An aspartate stood out from a short, otherwise uncharged loop on the target, an Rrf2 family transcriptional regulator from Chloroflexota. Beside that loop lay a helical face rich in alanine and valine, and the binder, a nanobody, was modelled across both.

Target sequence: MSIFQINRRTDYALRILIELAVQADVCLPAREISQRTNVPKAFLHKIMVDLARAGLIQTQPGPGGGLLLSVSTNQINMQQILEAMEGPICLNVCLLRPHECPRDQICPGHDFWGRLQTTIVQQLRATTLADLAAEAVQLRQQPRRRDHIPYVIPGQDVVVNSLPLLRKGEA

Starting nanobody: QLQLVESGGGLVQAGGSLRLSCTASGSSYFMGWFRQGPGKEREFVAVINVRRGNTYYVDSVKGRFTISRDNAKNTLYLQMNSLKSEDTAVYYCAASTEKSLIEYKYWGKGTRVTVSS

Folding the sequences together gives this model.
Amino acid sequence: MSIFQINRRTDYALRILIELAVQADVCLPAREISQRTNVPKAFLHKIMVDLARAGLIQTQPGPGGGLLLSVSTNQINMQQILEAMEGPICLNVCLLRPHECPRDQICPGHDFWGRLQTTIVQQLRATTLADLAAEAVQLRQQPRRRDHIPYVIPGQDVVVNSLPLLRKGEA
Amino acid sequence: QLQLVESGGGLVQAGGSLRLSCTASGSSYFMGWFRQGPGKEREFVAVINVRRGNTYYVDSVKGRFTISRDNAKNTLYLQMNSLKSEDTAVYYCAASTEKSLIEYKYWGKGTRVTVSS
């Protein structure tokens, strides 16, 4: 079980939004989006409802209809996309309702979670759908090398059993 | 059969400006600029949706470069300001007739831009 892992539906939603951003037509039929993105039809309706509720897409009925972006790609950021699919970003309940925990004023964990959440939100807000579309162009020209991994692979850097434990009276 | 002809390249000092032009012989859905620096692979610079006017830029040129188009002349421009030595490259005009921001089949021969310190 992983902490802070996005839902599969969220990853599918991102694929759909990028596909809408990179094609010339204003509107794409849902069937064509499903085919181009490999998003299973079973997920598509609920994803469309959530994205539409968040104001990121709309539907157009009739011939030539389908899905379209509701706003410009530079006005859609990763925070909006994630929150449309996952709800508000919140690392710990104490950040939702400050002062409800009787330990808030003496809890260094509270302050740590607050700083981390702020950092995460700032990064998500800084990346737009337009940025992702531009990156798609760049990756088509220069695909990422298979061995280039510019991030921490989960579970490889934590060696708890090898850490020296504090002995009684050493602190 | 779409033909693309670039012009406007040259030698310029760092901090200077140049405007590149690209004349197209026909219509397309997207037009853009790509560049290839010495010893590097070709990279994306900027793209414009021909009909709708939306523009997309690589991060390294945002705020310095402006892509635009004169629809009547079927001509694409790249205004390059605050040039840096890293901008030294052959600049290529490209066009997509595949309705795709990421698929480019038609390319010009390129125009060389050299930024000296």

Numbering is sequential along each chain and follows no antibody scheme. Every structure and outcome here was predicted by a model, and none was measured in an experiment.

At the start, binder Lys99 formed a salt bridge with that aspartate, target Asp25, while the backbones of binder Lys99 and Leu101 paired with those of target Ala24 and Val22. Binder Phe44 and Tyr56 lay against the helical face. Each mutant was made from, and compared with, the best design so far, called the reference.

The first mutant had threonine in place of Tyr56, tyrosine in place of Leu101 and aspartate in place of Glu103. On the target, Tyr56 had touched Ala130 and Ala133, Leu101 had touched Val22, Ala133 and Val137, and Glu103 had paired with Arg140. Predicted affinity decreased sharply. The model found no reliable binding arrangement, and no single mutation could be blamed.

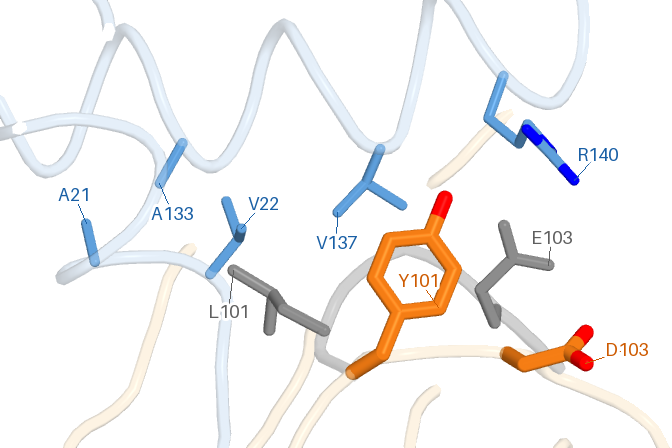
Tyrosine in place of Leu101 and aspartate in place of Glu103 are overlaid on the reference pose near target Val22, Val137 and Arg140, with old side chains gray, new ones orange and target residues blue. Dashes in these pictures mark polar contacts in a single prediction; only those that persist from model to model count as bonds in the text.

Next came lysine in place of Asn49, which had only grazed target Ala24, and aspartate in place of Lys105, which had no lasting contact. This mutant was more likely to bind, by the model, and became the reference. Lys49 donated hydrogen bonds to the backbone of target Ala21 and Gln23, although binder Lys99 stopped packing against Ala24. The longer amine-tipped chain plausibly helped by reaching backbone carbonyls, but a contribution from Asp105, still out of contact, could not be excluded.

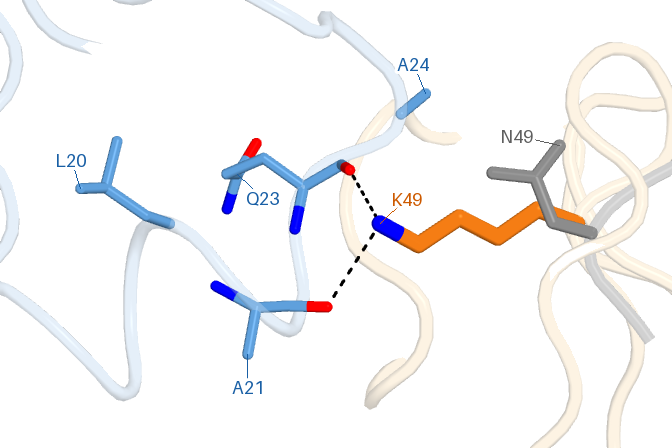
Lysine in place of Asn49 is shown with target Leu20, Ala21, Gln23 and Ala24.

Asparagine in place of Phe30 was combined with glutamine in place of Tyr56. Phe30 had rested on target Gln23 and Ala24, while Tyr56 now hydrogen-bonded to the backbone of target Ala21 and covered Ala130, Ala133 and Ala134. The mutant was expected to be a far weaker binder. It could not be placed with confidence, perhaps because polar amides could not replace the broad packing surfaces of the rings.

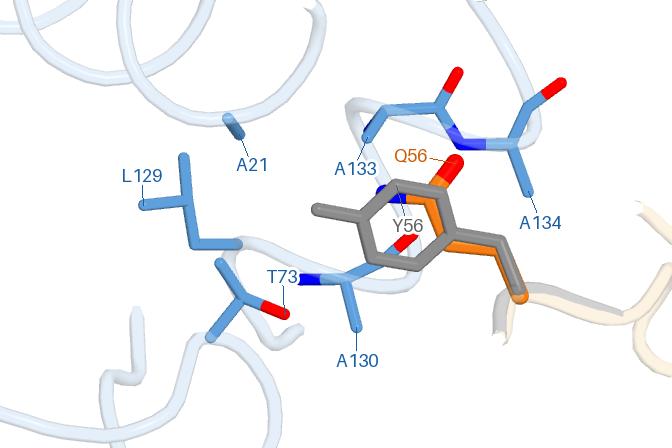
Glutamine in place of Tyr56 is overlaid on the reference pose among target Ala21, Ala130, Ala133 and Ala134.

Another mutant had methionine in place of Tyr29, which had leaned on target Ala24, and leucine in place of Ser100, which had brushed target Val22 and Gln23. It was far inferior by the score and gave no dependable complex. Either the lost ring or the added bulk might have been responsible.

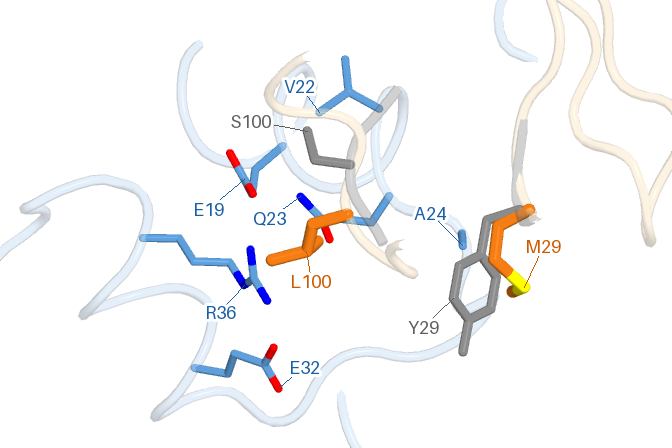
Leucine in place of Ser100 and methionine in place of Tyr29 are overlaid on the reference pose near target Val22, Gln23 and Ala24.

Methionine in place of Tyr56 was tried alone, at the residue spanning target Ala21 and the helical alanines. It was expected to hurt badly, and the binder's position became uncertain. Hydrophobicity alone was apparently insufficient, since methionine offered neither a flat ring nor a hydroxyl.

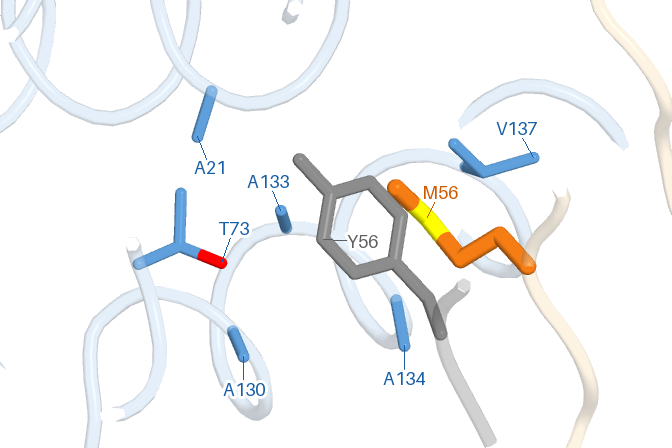
Methionine in place of Tyr56 is shown with target Ala21, Ala130, Ala133 and Ala134.

Arginine in place of Lys49 and of Lys99 came with glutamate in place of Ile102. The lysines had engaged the target's backbone and Asp25, respectively, and Ile102 had touched target Val22, Ala136, Val137 and Arg140. Predicted affinity fell steeply. With no trustworthy pose, the contacts could not show which mutation mattered.

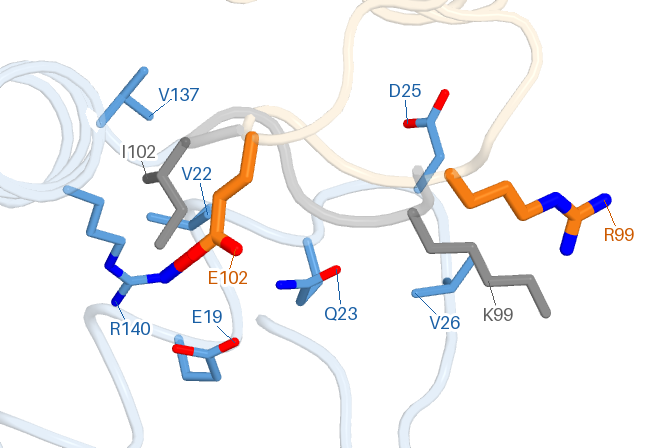
Glutamate in place of Ile102 and arginine in place of Lys99 are shown with target Val22, Asp25 and Arg140.

Glutamine in place of Ser100 changed only the residue lightly touching target Val22 and Gln23. The mutant was much less likely to bind, by the model, and lacked a clear pose. Together with the leucine mutant, this suggested little room here: a residue with slight contacts may still need to be small.

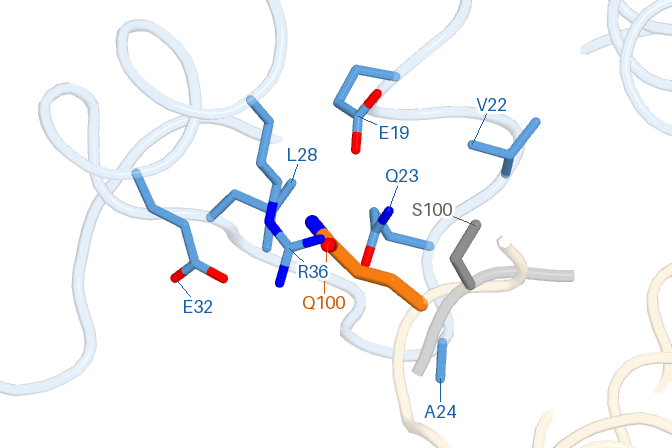
Glutamine in place of Ser100 is overlaid on the reference pose near target Val22, Gln23 and Arg36.

Glycine in place of Lys99 removed the side chain paired with target Asp25. Predicted affinity decreased greatly, and no convincing complex emerged. Besides removing a charge, glycine may have loosened the binder backbone where it bonded to target Ala24.

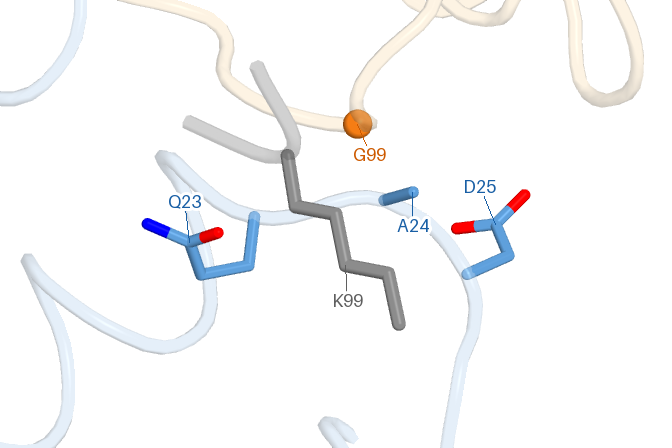
Glycine in place of Lys99 is shown with target Gln23, Ala24 and Asp25.

Tryptophan was then put in place of both Tyr56, on the target's alanine patch, and Leu101, against target Val22 and Val137. The mutant was far inferior by the score. The model could not settle its position, possibly because one or both indole rings were too large.

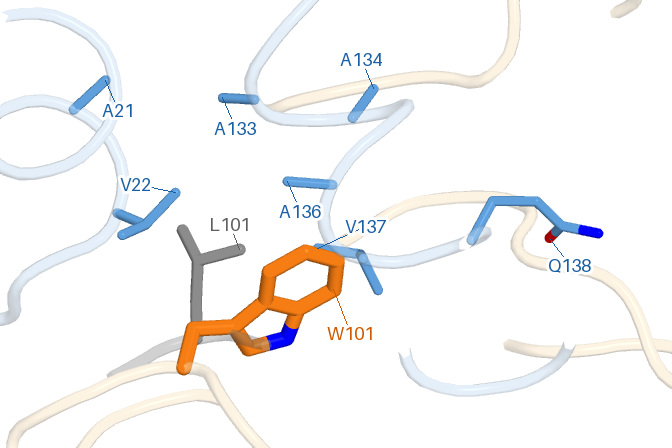
Tryptophan in place of Leu101 is overlaid on the reference pose near target Val22, Ala133 and Val137.

Aspartate in place of Asn54 altered a residue with no persistent target contact. Predicted affinity increased greatly, and this mutant became the reference. Asp54 sat against target Thr73 and hydrogen-bonded to its side chain and backbone, donors well suited to a carboxylate. Binder Phe30 also reached target Val22, binder Lys49 paired with target Asp25, and binder Arg52 bonded to the backbone of target Leu69, while some contacts with target Val137, Gln138 and Gln142 disappeared. The new anchor probably shifted how the whole binder sat.

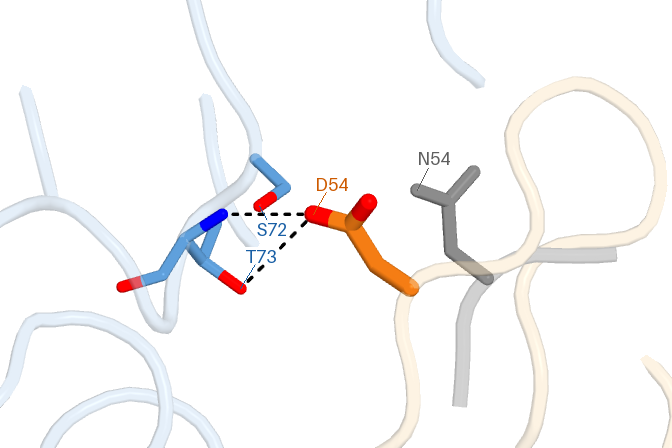
Aspartate in place of Asn54 is shown with target Ser72 and Thr73.

The following mutant carried lysine in place of Arg51, glutamate in place of Ile102 and methionine in place of Tyr104. Arg51 had touched target Asp25 and bonded to its backbone, Ile102 now only skimmed target Arg36 and Arg140, and Tyr104 had no stable contact. It was expected to be a stronger binder, and all three mutations were carried forward. Lys51 kept the old contacts and Met104 gained none, whereas Glu102 formed salt bridges with both arginines despite nearby target Glu19. Those bridges were the likeliest explanation, though glutamate was never tested alone and had earlier appeared in a much poorer combination.

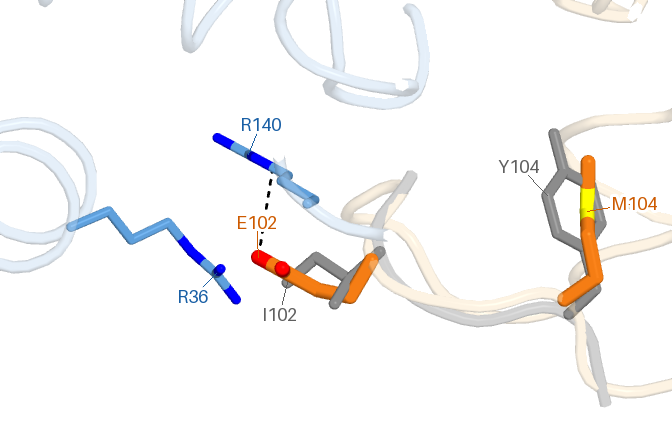
Glutamate in place of Ile102 and methionine in place of Tyr104 are shown with target Arg36 and Arg140.

Arginine in place of Lys49 was next tried alone. The lysine had bonded to the backbone of target Leu20, Ala21 and Gln23 and paired with Asp25. The mutation was expected to hurt. Arg49 retained only the Gln23 bond and the salt bridge, and binder Lys51 and Arg52 lost hydrogen bonds to Asp25. The broad guanidinium group seemed to fit these carbonyls less well than a compact amine.

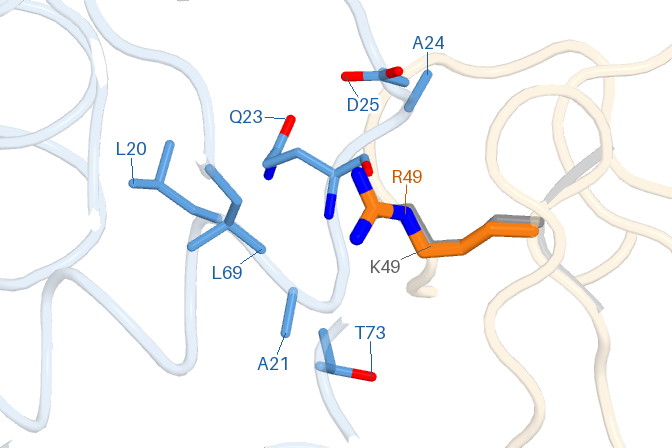
Arginine in place of Lys49 is shown with target Leu20, Ala21, Gln23 and Asp25.

Tyrosine in place of Phe30 accompanied glycine in place of Lys99. Phe30 had covered target Val22, Gln23 and Ala24, and Lys99 now lay along target Ala24 and Val26. The mutant was far less likely to bind, by the model. Its pose was unresolved, leaving the added hydroxyl and the more flexible backbone as possible causes.

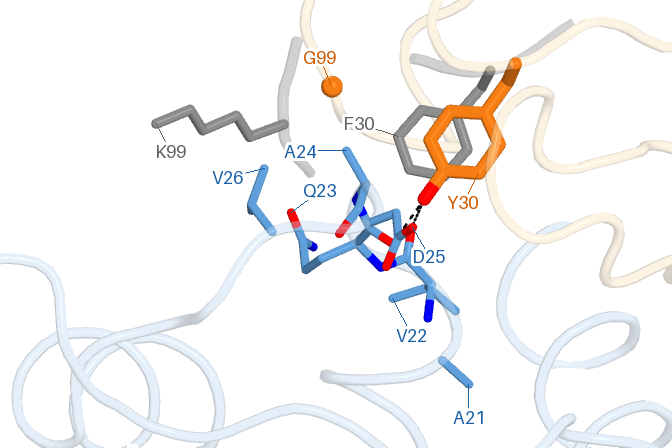
Tyrosine in place of Phe30 and glycine in place of Lys99 are shown with target Val22, Gln23, Ala24 and Val26.

Leucine in place of Lys99 and phenylalanine in place of Leu101 changed the residues whose backbones paired with target Ala24 and Val22. Predicted affinity dropped sharply. Leu99 preserved the lysine's contacts, but Phe101, while still touching target Val22 and Val137, lost its hydrogen bonds to Val22 and Arg140. The ring may have pushed the backbone out of register, consistent with the earlier aromatic mutants at this position.

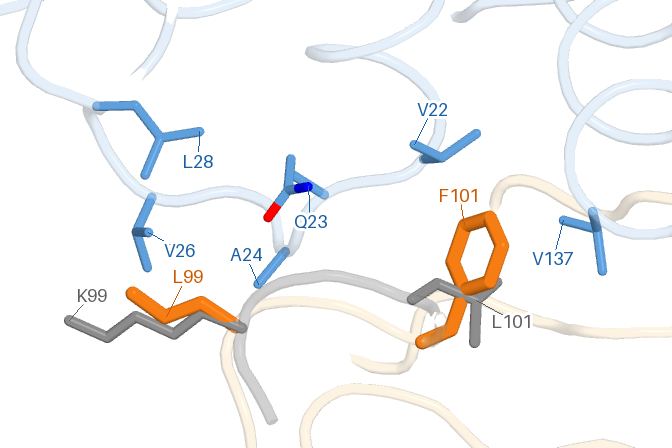
Leucine in place of Lys99 and phenylalanine in place of Leu101 are shown with target Val22, Ala24, Val26 and Val137.

Asparagine in place of Lys49, alanine in place of Leu101 and leucine in place of Glu102 came together. On the target, the old residues had held the backbone near Asp25, the Val22 and Val137 surface, and the arginine pair, respectively. Predicted affinity was about unchanged, and the reference stayed. Asn49 made only faint contact, Ala101 kept the backbone bond to Val22, and Leu102 settled against target Val22, Ala136, Val137 and Arg140. This packing, with a restored bridge from binder Lys99 to Asp25, may have offset the lost polar contacts.

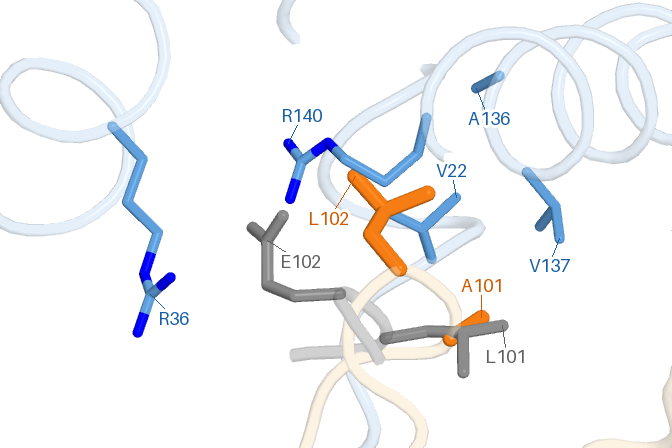
Leucine in place of Glu102 and alanine in place of Leu101 are shown with target Val22, Arg36, Val137 and Arg140.

Glycine in place of Lys99 was tried alone again, now that the lysine lay on target Ala24 and Val26. The mutant was inferior by the score. The backbone bond to Ala24 survived but the packing vanished, suggesting that the lysine's hydrocarbon stem was useful even without a salt bridge.

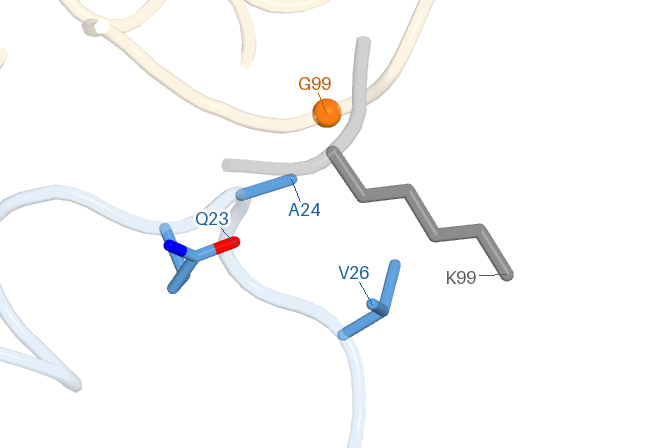
Glycine in place of Lys99 is shown with target Gln23, Ala24 and Val26.

Tryptophan in place of Arg52 changed a residue that had contacted target Asp25 and bonded to the backbone of target Leu69. The mutant was about as likely to bind, by the model, and was not adopted. Trp52 kept the Asp25 contacts and exchanged the Leu69 bond for packing against target Leu68, apparently an even trade.

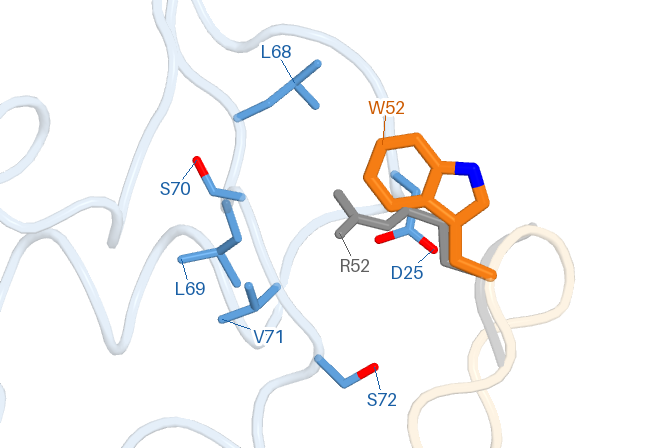
Tryptophan in place of Arg52 is shown with target Asp25, Leu68 and Leu69.

Leucine in place of Phe30 was joined by proline in place of Asp54 and asparagine in place of Tyr56. The old residues had engaged the target's Val22 to Ala24 stretch, Thr73 and alanine patch, respectively. The mutant was expected to be a much weaker binder. No credible pose remained, plausibly because several anchors changed at once.

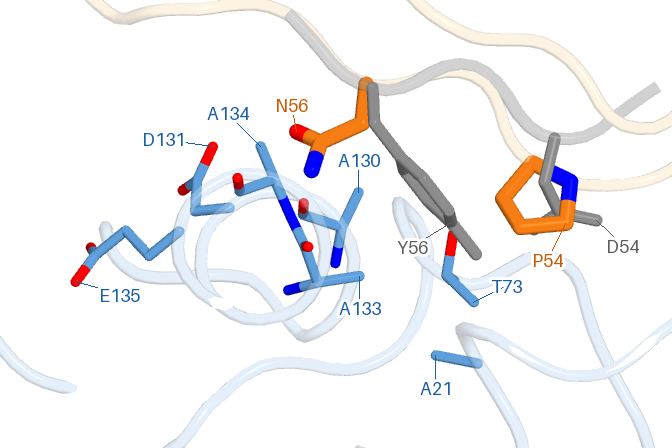
Asparagine in place of Tyr56 and proline in place of Asp54 are overlaid on the reference pose near target Ala21, Thr73 and Ala133.

The best design overall differed from the start by carrying Lys49, Lys51, Asp54, Glu102, Met104 and Asp105. Its predicted affinity was far higher, and its interface was modelled with confidence.

Final nanobody: QLQLVESGGGLVQAGGSLRLSCTASGSSYFMGWFRQGPGKEREFVAVIKVKRGDTYYVDSVKGRFTISRDNAKNTLYLQMNSLKSEDTAVYYCAASTEKSLEEMDYWGKGTRVTVSS

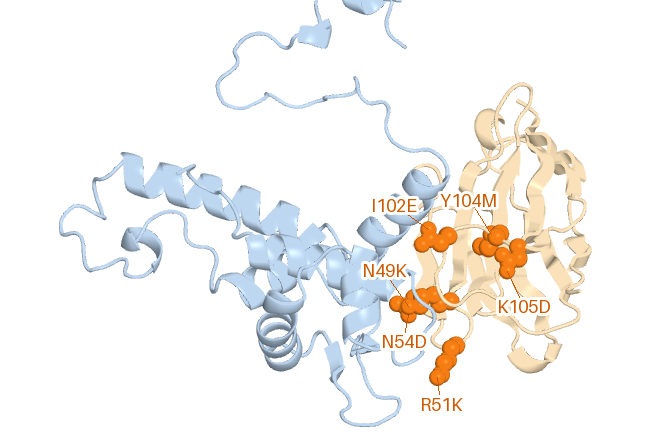
The whole final complex is shown with the target pale blue, the binder pale orange and side chains that differ from the start as orange spheres.

The predictions favored a binder that satisfied the target's backbone from Leu20 to Asp25 while covering the adjacent helix. The clearest gain came from aspartate at binder position 54, facing target Thr73. Also favored were tyrosine at 56 over the target's alanines, lysine over arginine at 49, and a side chain at 99 long enough to lie along the target loop. Evidence from combined mutations supported phenylalanine at 30 and a modest aliphatic residue at 101. Position 102 accepted glutamate toward target Arg36 and Arg140 or, alongside other changes, leucine, and position 52 accepted arginine or tryptophan. The predictions argued against replacing binder Tyr56, putting glycine at 99, enlarging Ser100 or placing an aromatic ring at 101.